Interviewer: The target is a DUF4268 domain-containing protein from Eubacteriales: MFLFRKKEMDIAAAKQFWKWFVENEQWIIDNVSSNGVEVVWAIDAQIKPVFPYFKKELEFQLGFNHGIGKFFFFHFGNKNLISDAQKLDELMPESLRQRWSFVIEK

The starting binder is a nanobody: QLQLVESGGGLVQAGGSMRLSCAASMFIDKLVMGWHRQAPGKQRELVAKISGGSTDYDDSVKGRFTISRDNTKNTVYLQMNSLKVEDTAVYYCAATPRSLLGAPAYWGQGTQVTVSS

In silico complex, binder last:
Amino acid sequence: MFLFRKKEMDIAAAKQFWKWFVENEQWIIDNVSSNGVEVVWAIDAQIKPVFPYFKKELEFQLGFNHGIGKFFFFHFGNKNLISDAQKLDELMPESLRQRWSFVIEK
Amino acid sequence: QLQLVESGGGLVQAGGSMRLSCAASMFIDKLVMGWHRQAPGKQRELVAKISGGSTDYDDSVKGRFTISRDNTKNTVYLQMNSLKVEDTAVYYCAATPRSLLGAPAYWGQGTQVTVSS
């Protein structure tokens, strides 16, 4: 059987990314400052499947300071990433929005 | 936890060449990797850094030193040519995560480079 590469955002992977983030939020908060490289690679592994058509490195930045988390997603003008990052944002659980901002950046 | 281990230092005659290696315990693809040095009685200073495909060098080493990386080996290198006595220092590998807001740099323990005339 010949399988085509997906050319659009994977909705199931997007929902799994947020589910994973919720389940691991405390670990992320506890480790982002002291063991942040492990946090970065864990996030990278979960977010890559959301954008299966994008073969370059996805660029993001995160931090958590004074009870406020920021997650920047960088699209660099790619129209598919812009549109799909907006869909990913729409799927973000309300419980995370209380502490985290998801920010789509150029 | 990210650990950095430098190797390749030692004694070399002026005009000689030496290659330093920095092995990382984790993937380096999303890190800004760099080499710093500290000569006796001086402040630690940036020598070279590499992020993605972009490199940057201190003016004192331009044309003589080359930073490179092998992501498959999680290793960064500093090729040092036309060495001068002034290059004598402890050389430190440093890593800064691009994806972390406000994160401090991670440092190796250093490797001694001594250039004799």

Designer: Every structure and effect here is computed by prediction, not measured.

Interviewer: The first step is D29->Y + L101->W in the binder, numbering each chain sequentially. Does it reduce affinity?

Designer: D29, in CDR1, rests on target W41 near the like-charged E57. L101, in CDR3, lies against target Q61, L62, G63 and F72, with a backbone hydrogen bond to L62. Yes, predicted affinity falls. No reliable binding arrangement emerges, and either replacement could be responsible.

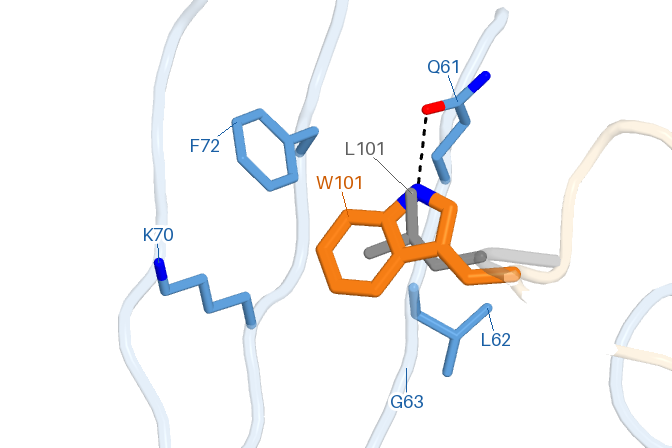
Binder L101->W, old side chain gray and new orange, with target Q61, L62, G63, K70 and F72 in blue. Here and below, any dashes link polar atoms that lie close in one sampled model; the text follows the consensus of the predictions, so the two can differ.

Interviewer: What's the verdict on L101->R alone, changing that same leucine beside target F72?

Designer: Unfavorable: weaker predicted binding. The arginine's contacts are uncertain, but a charged side chain probably suits this largely nonpolar patch less well than leucine does.

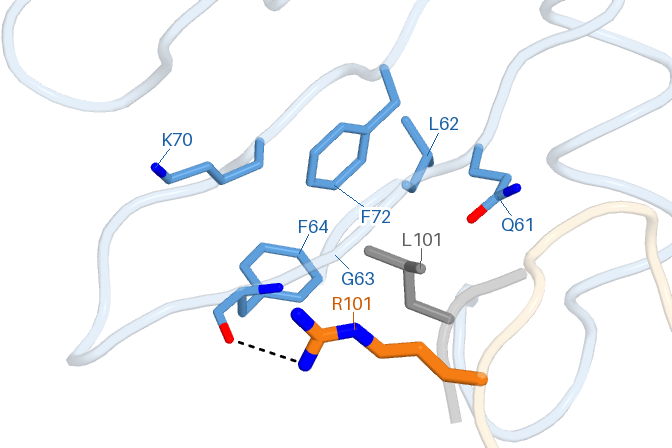
Binder L101->R beside target Q61, L62, G63, F64, K70 and F72.

Interviewer: Binder M26, in CDR1, touches V37 and E38 on a target helix. Is M26->G a gain or a loss?

Designer: A predicted loss, with no dependable placement of the binder. Glycine has no side chain to cover target V37, and it may also loosen the loop.

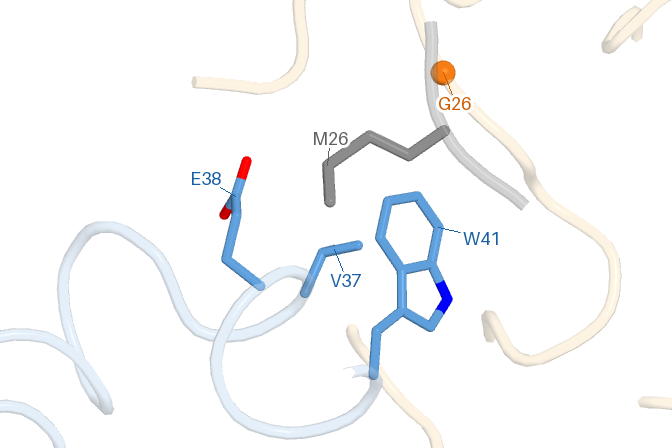
Binder M26->G with target V37, E38 and W41.

Interviewer: From CDR3, binder P97 also meets target V37. What consequence does P97->Y have?

Designer: Modelled binding becomes weaker. Where the tyrosine goes is unclear. Proline is compact and restricts the backbone, so a large aromatic replacement may crowd the helix or let the loop lose its shape.

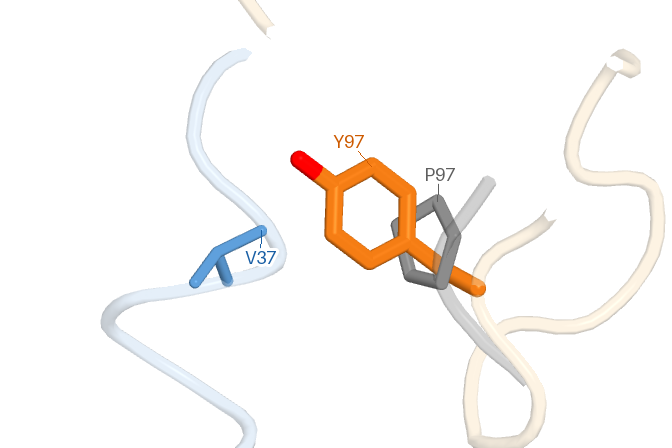
Binder P97->Y next to target V37.

Interviewer: Binder L100 nestles against target G36, V40 and L62. Does L100->F lose or gain affinity?

Designer: It loses predicted affinity, and the complex is poorly defined. Phenylalanine is also hydrophobic, so I suspect shape: this spot between the target's helix and strand may take a branched leucine more easily than a flat ring.

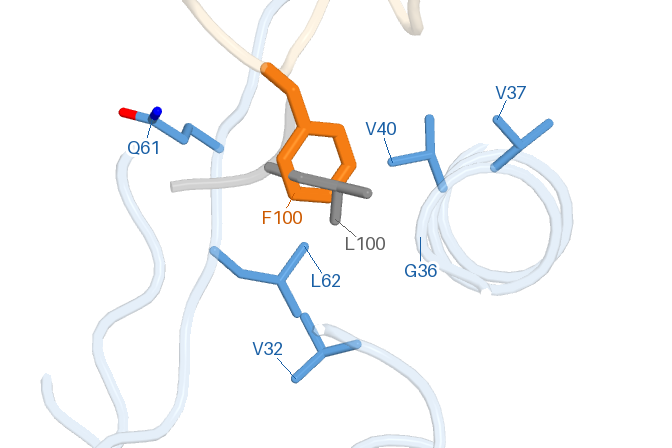
Binder L100->F among target V32, G36, V37, V40, Q61 and L62.

Interviewer: Back at the methionine lying on target V37 and E38, what's M26->W likely to do to binding?

Designer: Diminish it, according to the prediction, which leaves the new contacts unsettled. With both glycine and tryptophan faring worse, methionine seems to offer a useful combination of reach and flexibility.

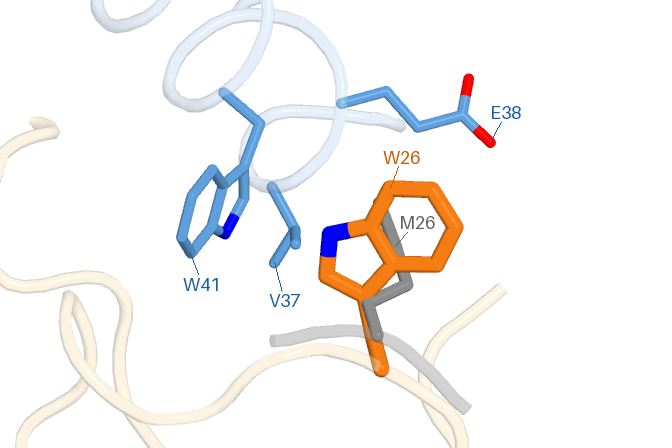
Binder M26->W with target V37, E38 and W41.

Interviewer: Binder R98, in CDR3, forms a salt bridge with target E59, and its backbone hydrogen-bonds to target Q61. Does R98->G reduce affinity?

Designer: Yes, computed affinity drops. There is no trustworthy structure for the variant, but glycine cannot supply the charge pairing, and its freedom may unsettle the backbone contact too.

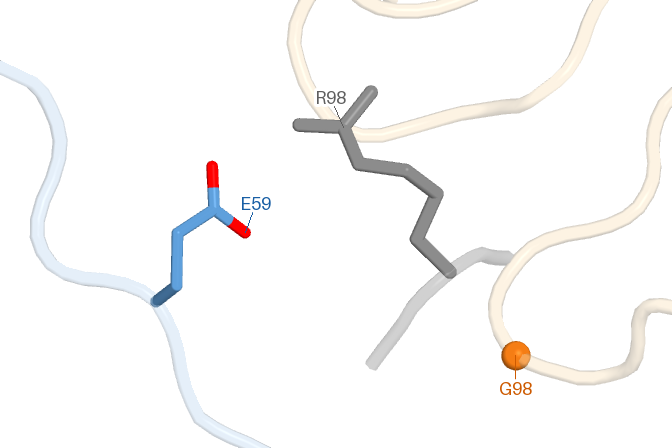
Binder R98->G, laid onto the working design's pose, near target E59.

Interviewer: What's the verdict on L101->Y, at the leucine against target Q61, L62, G63 and F72?

Designer: Unfavorable: binding is predicted to weaken, with no clear fit for the tyrosine. Arginine, tyrosine and, in a paired change, tryptophan all fare worse here, suggesting a preference for a modest aliphatic side chain. The starting sequence remains the working design.

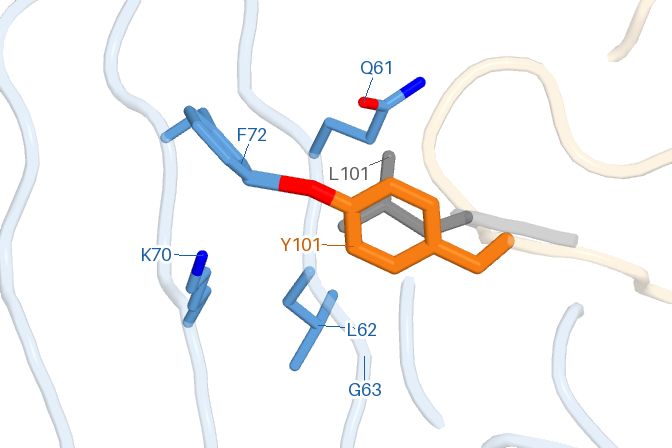
Binder L101->Y beside target Q61, L62, G63, K70 and F72.

Interviewer: Binder F27, in CDR1, leans on target W41 and hydrogen-bonds to it through the backbone. Is F27->M a gain or a loss?

Designer: A predicted gain, so M27 enters the working design. It keeps both interactions with target W41, so the contacts alone don't explain the difference. A flexible methionine may simply settle against the indole ring more comfortably.

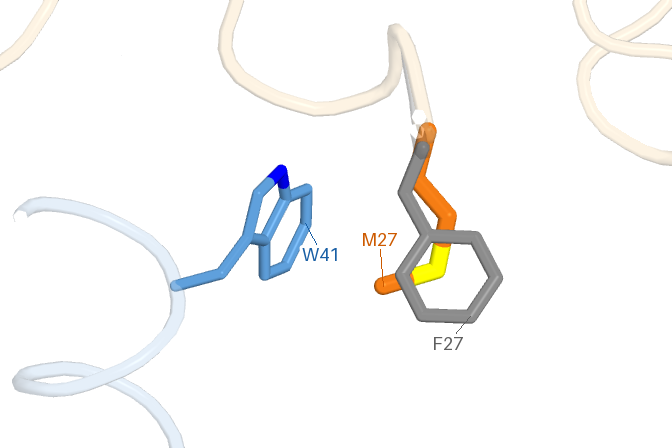
Binder F27->M against target W41.

Interviewer: What consequence does M26->G + K30->N have for that working design?

Designer: M26 covers target V37 and E38. K30, also in CDR1, lies along target W41, forms salt bridges with D44 and E57, and hydrogen-bonds to the backbone of L58. Predicted binding becomes much weaker, and the arrangement is uncertain. Short, neutral asparagine cannot replace those salt bridges, but M26->G is already unfavorable alone, so the lysine's share is unknown.

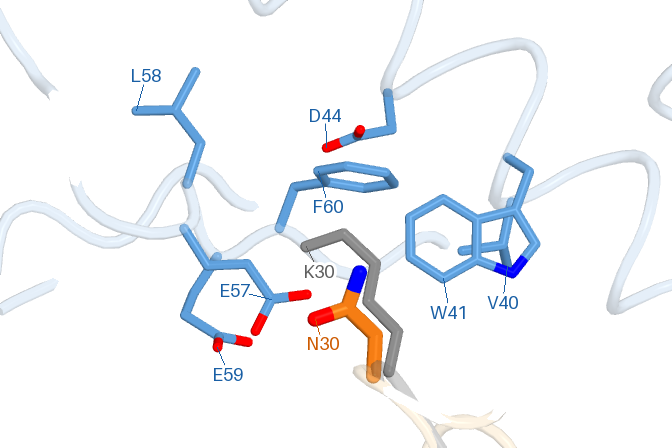
Binder K30->N, laid onto the working design's pose, with target residues including W41, D44, E57 and L58.

Interviewer: Binder P104, in CDR3, only grazes target S33. Does P104->V lose or gain affinity relative to the working design?

Designer: It loses a great deal of predicted affinity, leaving no convincing bound position. So faint a contact doesn't account for that. The proline may instead hold CDR3 in a shape that presents its other residues to the target.

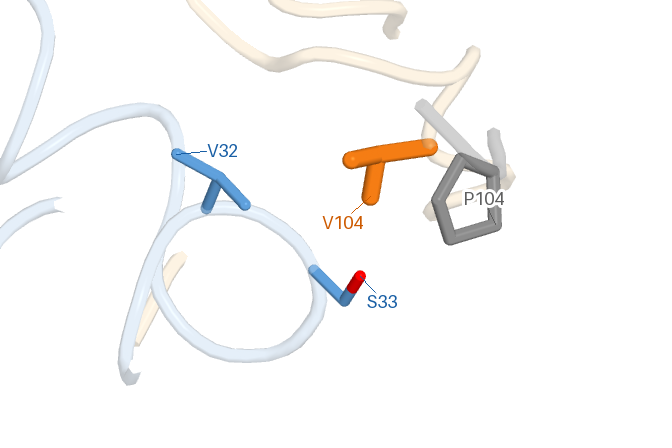
Binder P104->V, laid onto the working design's pose, near target V32 and S33.

Interviewer: With M27 in place, what's R98->G likely to do, at the arginine contacting target E59 and Q61?

Designer: It's expected to diminish binding sharply. The new contacts can't be read with confidence, but a loss in both backgrounds supports a role for the salt bridge, the backbone restraint, or both.

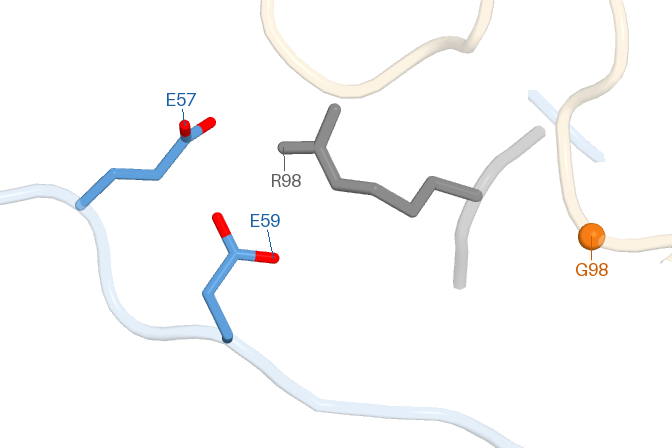
Binder R98->G, laid onto the working design's pose, with target E57 and E59.

Interviewer: In CDR1, binder D29 touches target W41, and binder L31 touches target V37. Does D29->S + L31->F reduce affinity?

Designer: Yes, it greatly reduces modelled affinity, and neither new side chain can be placed reliably. Phenylalanine might crowd the binder residues gathered around target V37, though this step doesn't separate the two replacements.

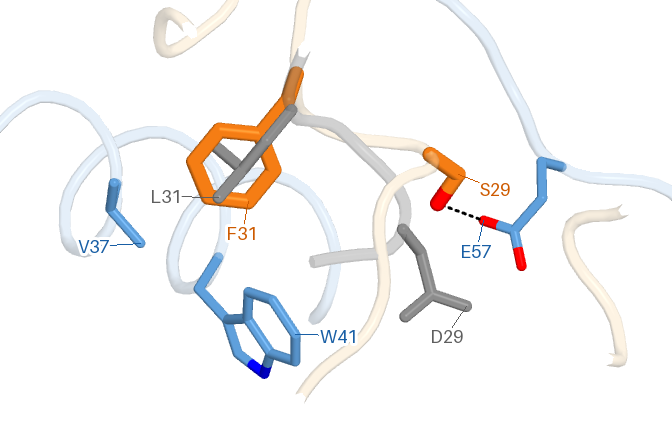
Binder D29->S + L31->F with target V37, W41 and E57.

Interviewer: What's the verdict on P97->L + R98->Y, changing the proline on target V37 and the arginine paired with target E59?

Designer: Strongly unfavorable: much weaker predicted binding, without a well-defined complex. The pair gives up a rigid backbone and a positive charge together. Either could matter, since separate replacements at each position also fare worse.

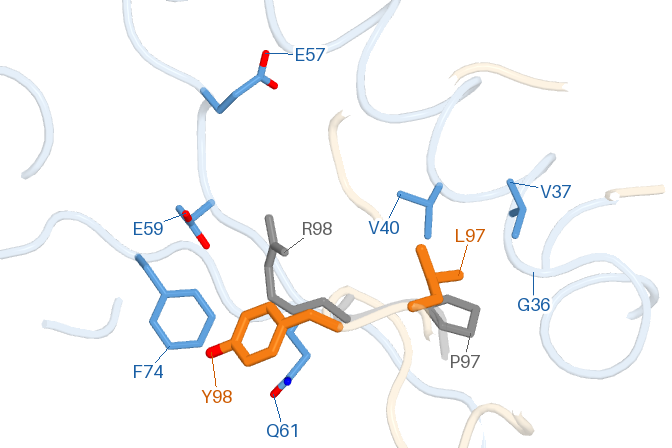
Binder P97->L + R98->Y with target residues including V37, V40, E59 and Q61.

Interviewer: Is D29->S + A103->P a gain or a loss?

Designer: D29 rests on target W41, while A103, in CDR3, has no lasting contact with the target. It's a large predicted gain, and both replacements join the working design. S29 now hydrogen-bonds to target E57 in place of resting on W41, and binder K30 loses its salt bridge to E57. Binder P103 makes no steady contact either.

Serine may help by offering a neutral hydrogen-bond donor where a negative charge would repel the glutamate, and proline may stiffen CDR3. Neither can take the credit alone, particularly as D29->S also appears in the unfavorable pairing with L31->F.

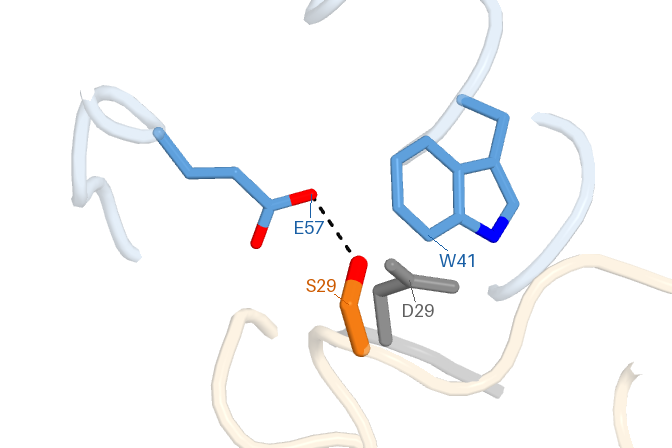
Binder D29->S with target W41 and E57.

Interviewer: Binder M26 still sits against target V37 and E38. What consequence does M26->G have in this background?

Designer: Computed binding becomes much weaker, and the binder's position is unresolved. The changes elsewhere apparently don't make up for losing the methionine's packing on the helix.

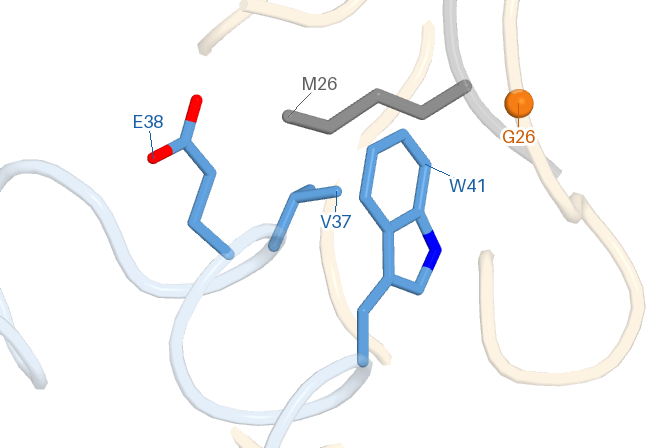
Binder M26->G beside target V37, E38 and W41.

Interviewer: M26->G + R98->G changes both that helix contact and the partner of target E59. Does the variant lose or gain affinity?

Designer: It loses heavily in predicted affinity, with no credible bound structure. That agrees with each replacement alone, and probably reflects lost side-chain contacts and extra flexibility in both loops.

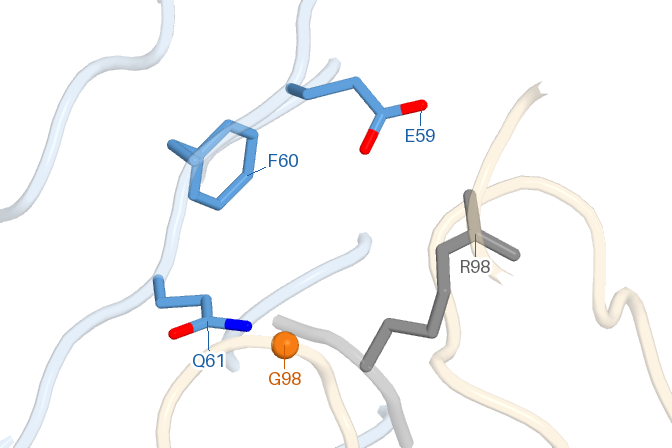
Binder R98->G with target E59, F60 and Q61.

Interviewer: What's S99->N + Y106->R likely to do to binding?

Designer: Both are in CDR3. S99 fits against target V40 and F60, hydrogen-bonds to the backbone of F60, and pairs backbone to backbone with target L62. Y106 touches target V37. The change is predicted to diminish binding greatly, leaving the new contacts in doubt. Asparagine may be too large for the serine's niche, and arginine may suit a valine neighbor poorly, but their effects can't be separated.

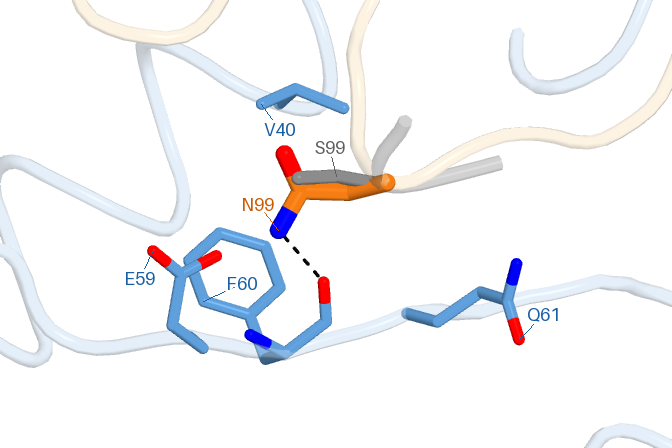
Binder S99->N with target V40, E59, F60 and Q61.

Interviewer: Which design ranks best overall?

Designer: The one carrying F27->M + D29->S + A103->P. Its predicted binding is far better than the starting design's, with moderate confidence in the modelled interface. Its sequence is: QLQLVESGGGLVQAGGSMRLSCAASMMISKLVMGWHRQAPGKQRELVAKISGGSTDYDDSVKGRFTISRDNTKNTVYLQMNSLKVEDTAVYYCAATPRSLLGPPAYWGQGTQVTVSS

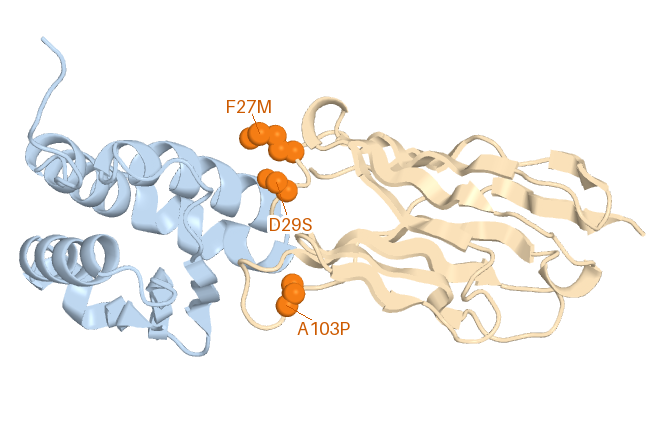
The whole final complex, target pale blue and binder pale orange, with the side chains from F27->M + D29->S + A103->P as orange spheres.

Interviewer: What does this target want from a binder?

Designer: The predictions favor nonpolar cover for its helix. Binder L2, M26, L31, P97 and Y106 gather around target V37, and methionine is preferred to phenylalanine at binder position 27, against target W41.

Along the target strand from F60 to G63, they favor a close-fitting CDR3: a small, hydrogen-bonding serine at 99 and leucines at 100 and 101, with the backbones of 99 and 101 bonded to target L62.

For the acidic residues, the favored design sets binder K30 against target D44, binder R98 against target E59, and a neutral binder S29 beside target E57. That serine's benefit is seen only together with binder P103, which, like P97 and P104, may support the loop's shape.

The predictions argue against glycine at binder positions 26 or 98, aromatic bulk at 26, 97, 100 or 101, arginine at 101, and valine at 104. The replacements at 30, 31, 99 and 106 also look unfavorable, though that evidence comes only from paired changes.